# Reshaping a minibinder against Gp10

The binder covers a patch of Gp10 formed by the target's N-terminus, the helix that follows it, and neighbouring strands and loops. This surface offers hydrophobic side chains, exposed backbone and several positive charges.

Target sequence: MSALVVRNAIGSVGAAKGYAGAAATGAKSPYYVVSRVSGARDMAIGGATGGKSGVYQIDAYASTYTDADALADRVIERAYAAEQFSVGGVNDLPDDYSSDSGDFRVSLEISVEF

Starting binder, 94 residues: SFPFSVSDLKDPEKFGDVIYRVIDRYEKGGPKGTGMSKADARIIEDHLAQAAYDDAIYERIARSAAKKMGLPPNANPDVVLGRAQQALNDIADQ

Predicted starting complex, target first:
Amino acid sequence: MSALVVRNAIGSVGAAKGYAGAAATGAKSPYYVVSRVSGARDMAIGGATGGKSGVYQIDAYASTYTDADALADRVIERAYAAEQFSVGGVNDLPDDYSSDSGDFRVSLEISVEF
Amino acid sequence: SFPFSVSDLKDPEKFGDVIYRVIDRYEKGGPKGTGMSKADARIIEDHLAQAAYDDAIYERIARSAAKKMGLPPNANPDVVLGRAQQALNDIADQ
Repeated sequence: MSALVVRNAIGSVGAAKGYAGAAATGAKSPYYVVSRVSGARDMAIGGATGGKSGVYQIDAYASTYTDADALADRVIERAYAAEQFSVGGVNDLPDDYSSDSGDFRVSLEISVEF
Repeated sequence: SFPFSVSDLKDPEKFGDVIYRVIDRYEKGGPKGTGMSKADARIIEDHLAQAAYDDAIYERIARSAAKKMGLPPNANPDVVLGRAQQALNDIADQ
């Protein structure tokens, strides 16, 4: 399943737009990006007849760490509420800060079953 | 106006042509510069959302669009089609 399916199920979070794969050129924080993790499309562990599964990375960007963390939490809440798939787990990934953009990035990995 | 037919959206190669035109017009003139109605944006968006469930069809649409955009044919489908999805969202929300 493409990251666009996951992005579409979450939608915009307040002022934060969602992107699949990469943010638009010139995107201003806050925003988030959903990316498929390498090899995730072949992870049909949950059952051959029950559907597909996938692993996706969510990167939440904001001008403060607190806002990036809050955005990541809201994105996860919407993923759990989605009808298109079930979230099996969420793992933290390393966070980042860019002095060039002034943005913090909070990153999570989610596993989903379609 | 933004000319297209629903039958174009059923052929991945033609859908890619539609996607390219959405991106091209949107990036040059914004949502209003596309000439697309909200209703037509929702039709294209719904078909794109449906195609996103089928990796083979999704990749074919993206490859067709990427070729017209001058990108490598192996460009990430989510990056290519995500640009279109955001443009369609903006048109539908205008």

All structures and binding outcomes here are computed predictions, not measurements. Each mutant is made from the current lead, initially the starting binder, and its changes carry forward only if it improves on that lead. Residues belong to the binder unless marked as the target's.

## Mutant 1

Would p.Asp55Glu with p.Tyr58Leu loosen the binder's predicted grip? Yes, greatly.

In the lead's fourth helix, Asp55 forms a salt bridge with target Arg36, and Tyr58 rests against target Ser2 and Leu4. The mutant has no reliable placement. Either lengthening the acid or losing the ring could be responsible.

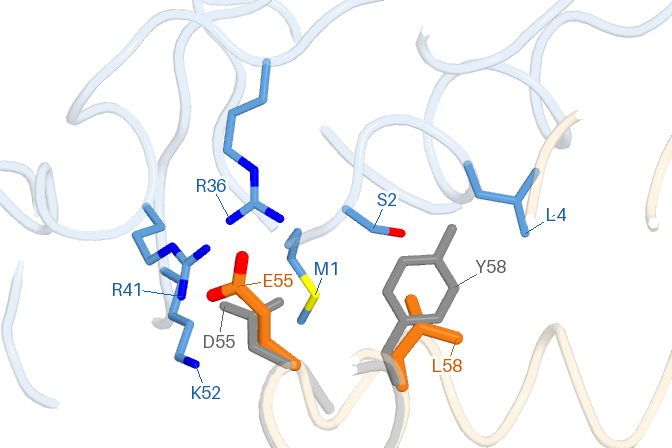
p.Asp55Glu and p.Tyr58Leu near target Ser2, Leu4 and Arg36, with old side chains gray, new ones orange and target residues blue. Dashes in these pictures mark polar contacts in a single prediction; the text counts only contacts that most of the models share.

## Mutant 2

After p.Gln85Arg and p.Gln86Ile, is the binder predicted to attach better? No, far less well.

On the fifth helix, Gln85 touches target Leu4 and Asn8, while Gln86 hydrogen-bonds to target Arg7. Isoleucine's side chain cannot make that bond, and arginine brings positive charge near target Arg7, so either may hurt.

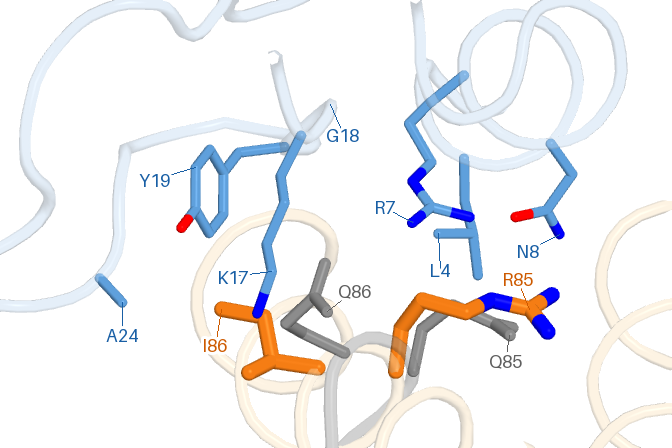
p.Gln85Arg and p.Gln86Ile beside target Leu4, Arg7, Asn8 and Tyr19.

## Mutant 3

Should p.Ala52Ser with p.Tyr53Asp count as a predicted downgrade? Yes, a large one.

In the third helix, Ala52 meets target Ser2 and Leu4, and Tyr53 covers target Met1 and Val5. Polar replacements probably suit this largely hydrophobic patch poorly.

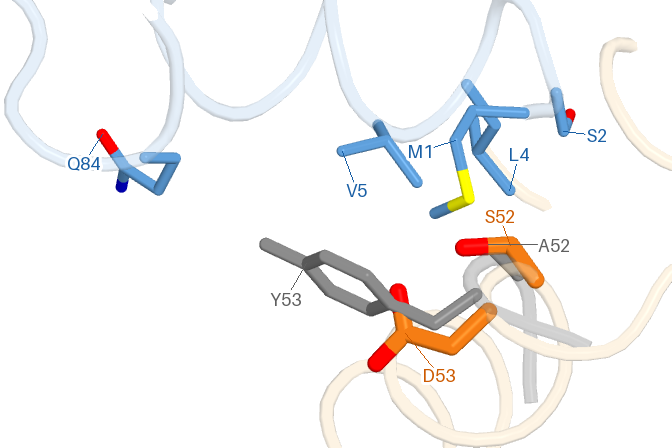
p.Ala52Ser and p.Tyr53Asp with target Met1, Ser2, Leu4 and Val5.

## Mutant 4

Imagine the current lead with only p.Tyr58Met and p.Asp78Glu added. How would its affinity compare? It is predicted to be far lower.

Asp78 hydrogen-bonds to the backbone of target Ala3 and Leu4. The mutant lengthens this acid while removing the ring beside target Leu4, and no dependable complex emerges to separate the effects.

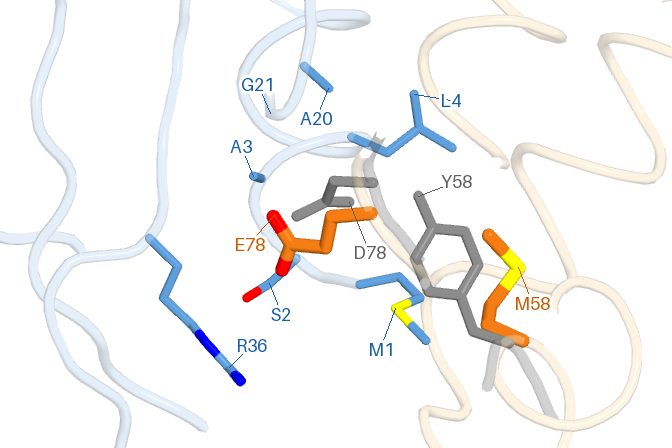
p.Tyr58Met and p.Asp78Glu around target Ser2, Ala3 and Leu4.

## Mutant 5

Is it true, as a colleague thinks, that p.Pro31Gly weakens modelled binding? No, it is comparable.

Neither residue at this loop position makes lasting contact with Gp10. Elsewhere, Gln86 and Asn89 lose their hydrogen bonds to target Arg7, which suggests those bonds are dispensable.

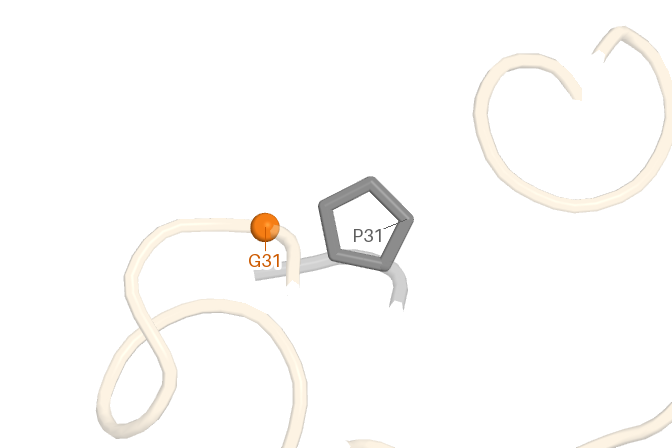
p.Pro31Gly, with no target residue close enough to draw.

## Mutant 6

Together, p.Gln85Asn and p.Asp90Glu would impair recognition. True? No, predicted recognition stays steady.

The shorter Asn85 still touches target Leu4 but leaves target Asn8, and Glu90 preserves the salt bridge to target Lys17. New hydrogen bonds from Ala52 and Asp55 to the target's N-terminal backbone bring no net gain.

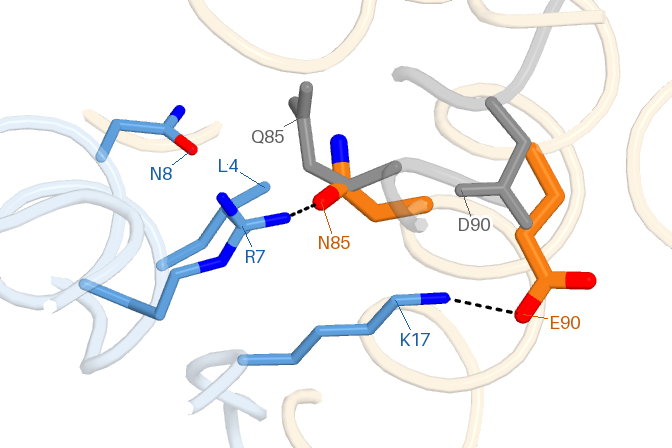
p.Gln85Asn and p.Asp90Glu near target Leu4, Asn8 and Lys17.

## Mutant 7

Would a mutant with p.Leu48Val, p.Asp55Glu and p.Asp78Gln lose grip? Yes, its predicted grip loosens sharply.

Leu48 contacts target Leu4, Asp55 pairs with target Arg36, and Asp78 caps the start of the target's helix. Altered reach at the first two sites or lost charge at the third could explain the drop.

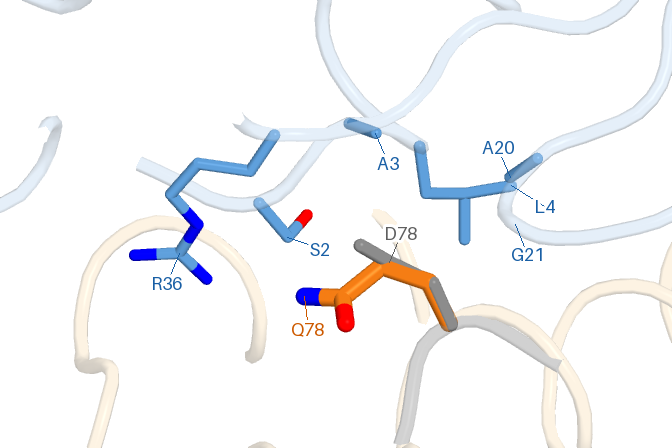
p.Asp78Gln beside target Ser2, Ala3 and Leu4.

## Mutant 8

Does modelled attachment improve after p.Glu59Tyr, p.Val79Arg and p.Gln85Ile? No, it is much poorer.

Tyrosine cannot keep Glu59's salt bridge to target Arg41. Arginine may crowd target Gly21 and Ala22, where Val79 sits, and isoleucine removes an amide beside target Asn8. No single cause can be assigned.

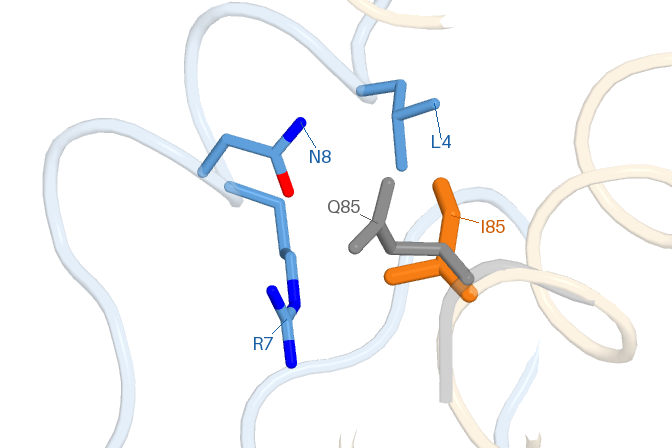
p.Gln85Ile with target Leu4, Arg7 and Asn8.

## Mutant 9

Should p.Glu45Lys with p.Tyr58Phe be considered a downgrade? No, it is a predicted upgrade and becomes the current lead.

Phe58 keeps the ring against target Ser2 and Leu4 without the hydroxyl. Asp55 gains a hydrogen bond to the backbone of target Met1, and Asp78 gains one to target Ser2, although Leu48 leaves target Leu4. Position 45 has no stable contact before or after, making Phe58 the likelier contributor, but neither change is tested alone.

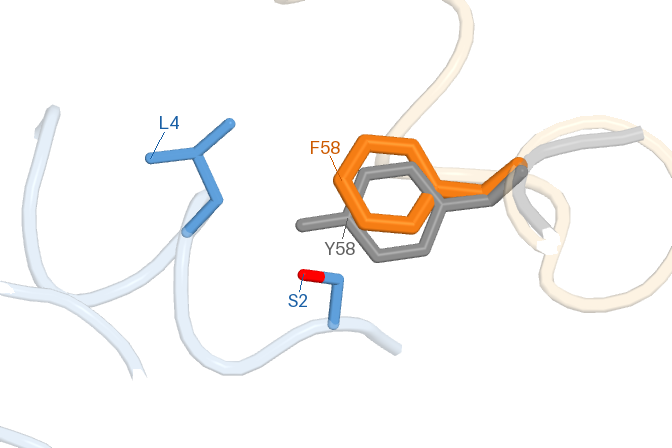
p.Tyr58Phe beside target Ser2 and Leu4.

## Mutant 10

Picture the current lead with p.Phe58Lys and p.Gln85Met. How would its computed affinity compare? It would be much lower.

Lysine puts a charge where Phe58 meets hydrophobic target Leu4, and methionine gives up the amide through which Gln85 now bonds to target Asn8. Both are plausible costs.

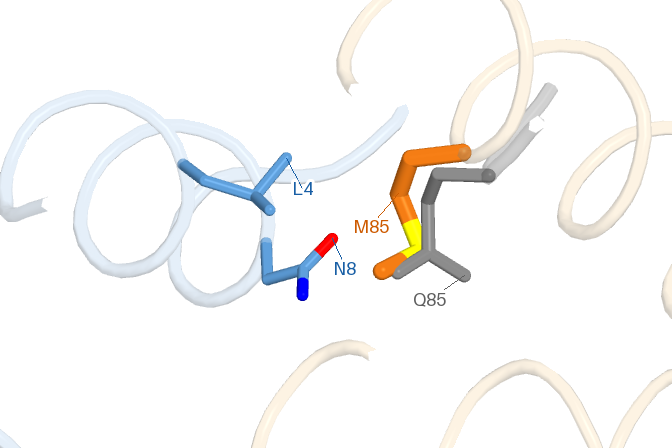
p.Gln85Met near target Leu4 and Asn8.

## Mutant 11

A colleague expects poorer binding from p.Ile57Ala with p.Val79Ala. Does the prediction agree? No, binding comes out comparable.

Position 57 has no regular partner on Gp10. Ala79 retains valine's contact with target Gly21 but loses target Ala22, apparently at little cost.

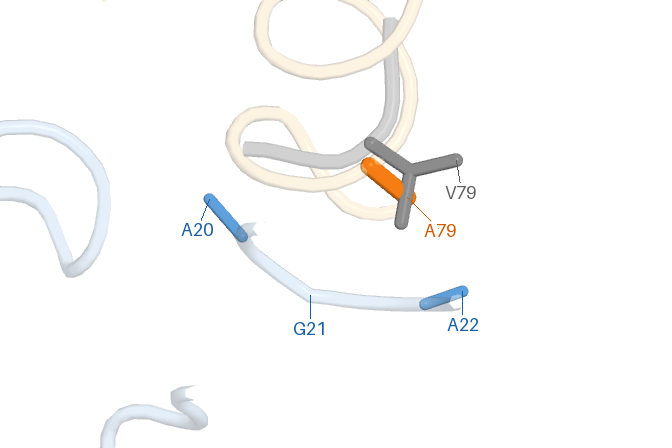
p.Val79Ala alongside target Ala20, Gly21 and Ala22.

## Mutant 12

Combining p.Ala52Lys and p.Phe58Leu would impair recognition. True? Yes, predicted recognition suffers severely.

Ala52 lies close enough to target Ser2 for their backbones to hydrogen-bond, probably leaving little room for lysine. Leucine also removes the flat aromatic face against target Ser2 and Leu4.

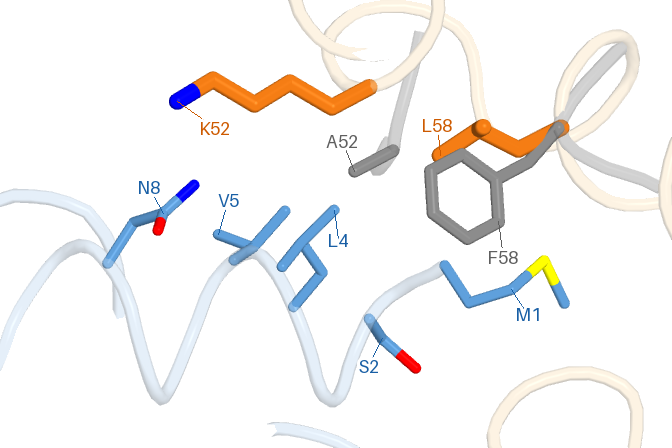
p.Ala52Lys and p.Phe58Leu around target Ser2, Leu4 and Val5.

## Mutant 13

If p.Ala49Ile, p.Asp55Ala and p.Val79Ala were made, would the binder lose grip? Yes, its modelled grip loosens.

Ile49 presses on target Asn8, which alanine only grazes, but Ala55 gives up the links to target Met1 and Arg36. Since mutant 11 tolerates Ala79, the missing acid is the likeliest cause, though Ile49 may contribute.

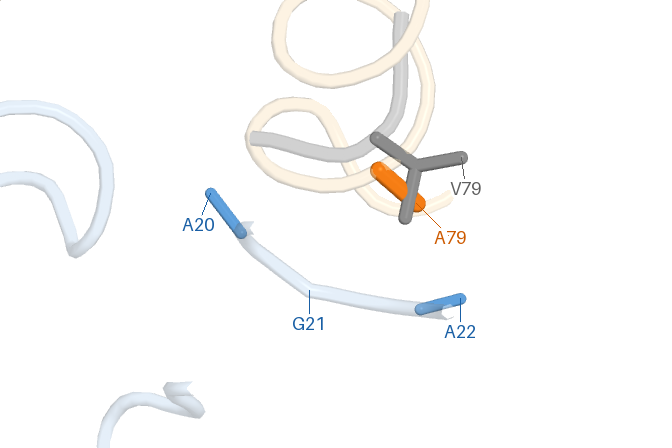
p.Val79Ala near target Ala20, Gly21 and Ala22.

## Mutant 14

Is the binder expected to attach better after p.Asp55His and p.Gln85Ser? No, less well.

His55 hydrogen-bonds to target Arg36, but the salt bridge and the bond to target Met1 disappear. Ser85 bonds to target Arg7 in place of target Asn8. Together with mutant 13, this suggests that negative charge matters at position 55.

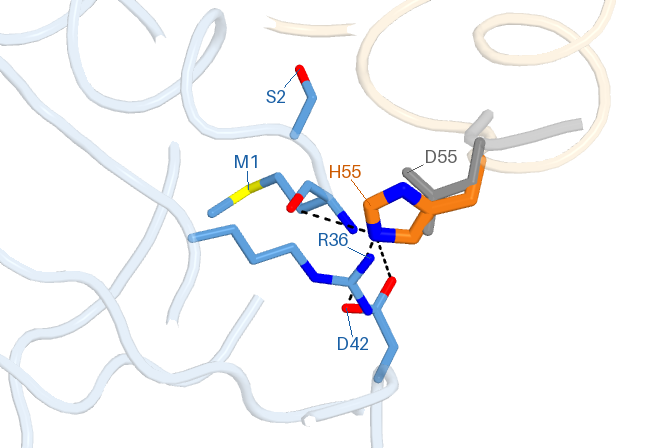
p.Asp55His with target Met1, Ser2 and Arg36.

## Mutant 15

Is p.Phe58Val with p.Asp78Thr a downgrade from the current lead? Yes, a steep one is predicted.

Phe58 leans on target Ser2 and Leu4, while Asp78 bonds to target Ser2 and Ala3. The short, branched replacements supply neither ring nor charge and may fail to hold the start of that helix.

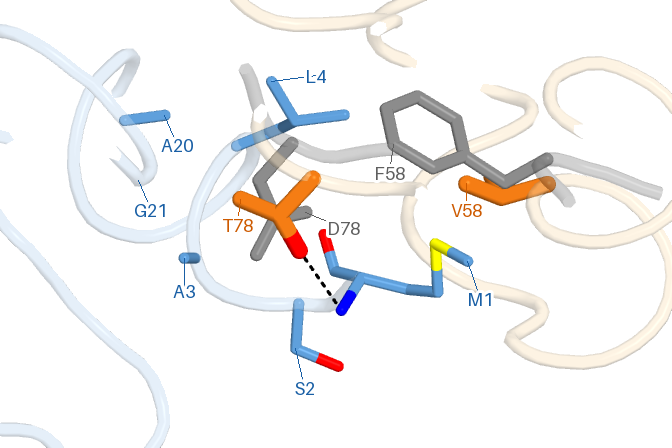
p.Phe58Val and p.Asp78Thr near target Ser2, Ala3 and Leu4.

## Mutant 16

Suppose only p.Ala52Gly and p.Phe58Tyr distinguish a mutant from the current lead. How does its predicted affinity compare? It is far lower.

Tyr58 meets target Ser2 and Leu4 in the starting binder, so suspicion falls mainly on glycine. It removes the methyl group beside target Leu4 and may destabilize the binder's third helix.

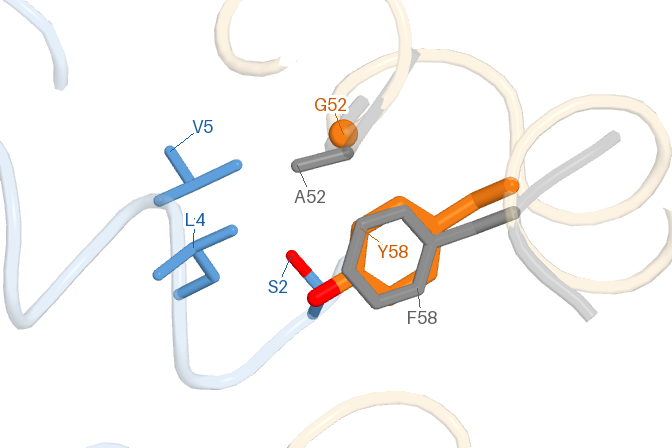
p.Ala52Gly and p.Phe58Tyr beside target Ser2, Leu4 and Val5.

## Mutant 17

Does p.Gln85Asn weaken binding, as a colleague suspects? No, binding is predicted to be stronger, and this mutant becomes the current lead.

Asn85 keeps both the contact with target Leu4 and the hydrogen bond to target Asn8, and Leu48 returns to target Leu4. The shorter amide may allow a closer fit. Its benefit seems to depend on context, since mutant 6, with Glu90 and the earlier lead, shows no gain.

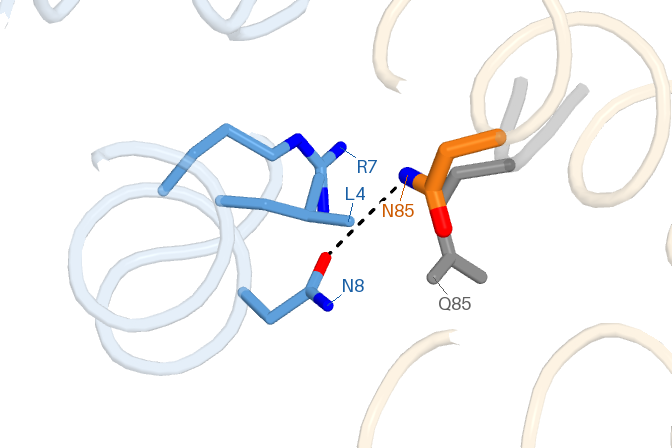
p.Gln85Asn with target Leu4, Arg7 and Asn8.

## Mutant 18

The trio p.Leu48Phe, p.Tyr53Phe and p.Phe58Leu would impair recognition. True? Yes, modelled recognition falls sharply.

Leu48 and Phe58 both touch target Leu4, so swapping their shapes may spoil the fit. Phe53 retains a ring where tyrosine covers target Met1 and Val5, but without a trustworthy complex its effect is unknown.

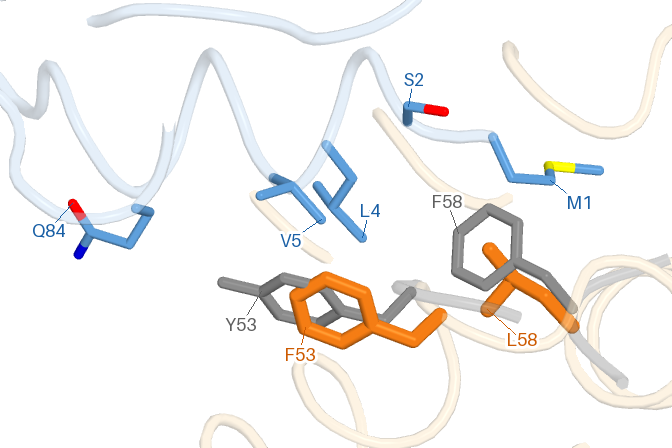
p.Tyr53Phe and p.Phe58Leu around target Met1, Ser2, Leu4 and Val5.

## Mutant 19

Would p.Thr34Ser, p.Asp78Glu and p.Gln86Asn cost the binder grip? No, its predicted grip tightens, and all three changes are kept.

Glu78 preserves the hydrogen bonds to target Ser2 and Ala3 and reaches target Arg36. Asn86 stays against target Tyr19 and adds bonds to the backbone of target Ala20 and Ala22, while Val79 leaves the target's loop. Position 34 remains off the interface. The credit cannot be divided, but Glu78's presence here points toward Met58 as the problem in mutant 4.

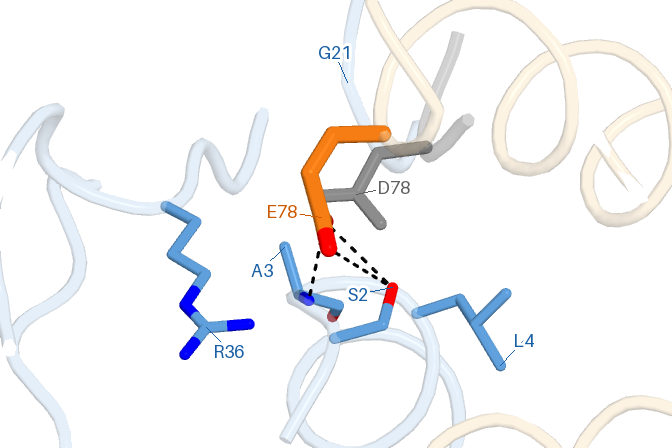
p.Asp78Glu near target Ser2, Ala3 and Arg36.

## What Gp10 wants from a binder

Mutant 19 is the best design, with far better predicted binding than the start. It carries p.Thr34Ser, p.Glu45Lys, p.Tyr58Phe, p.Asp78Glu, p.Gln85Asn and p.Gln86Asn.

Final sequence: SFPFSVSDLKDPEKFGDVIYRVIDRYEKGGPKGSGMSKADARIIKDHLAQAAYDDAIFERIARSAAKKMGLPPNANPEVVLGRANNALNDIADQ

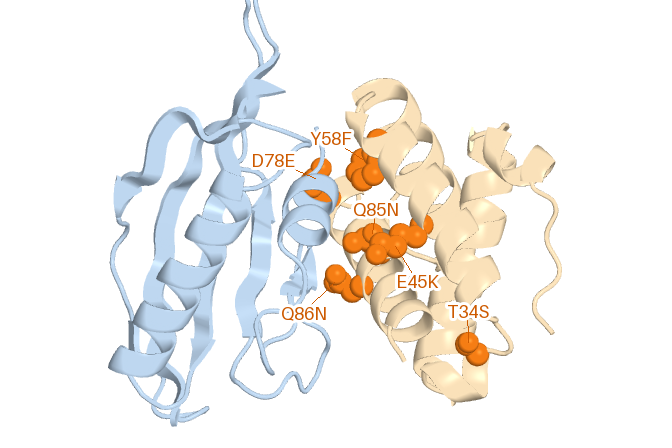
The final complex, with the target pale blue, the binder pale orange and side chains that differ from the start as orange spheres.

The predictions favor a close hydrophobic fit around the target's N-terminus. Leu48, a small Ala52 and an aromatic Phe58 surround target Leu4, while Tyr53 covers target Met1, Val5 and Phe114.

Around that core, they favor acids and short amides. Asp55 pairs with target Arg36, an acid at position 78 caps the target's helix, and either acid at position 90 meets target Lys17. Asn85 and Asn89 bond to target Asn8, and Asn86 to exposed target backbone. Lys45 lies near the like charge of target Arg7, so its value is uncertain.

The predictions argue against losing the ring at position 58, replacing Ala52, or neutralizing positions 55 and 78. Every mutant that does so fares worse, although each also carries other changes.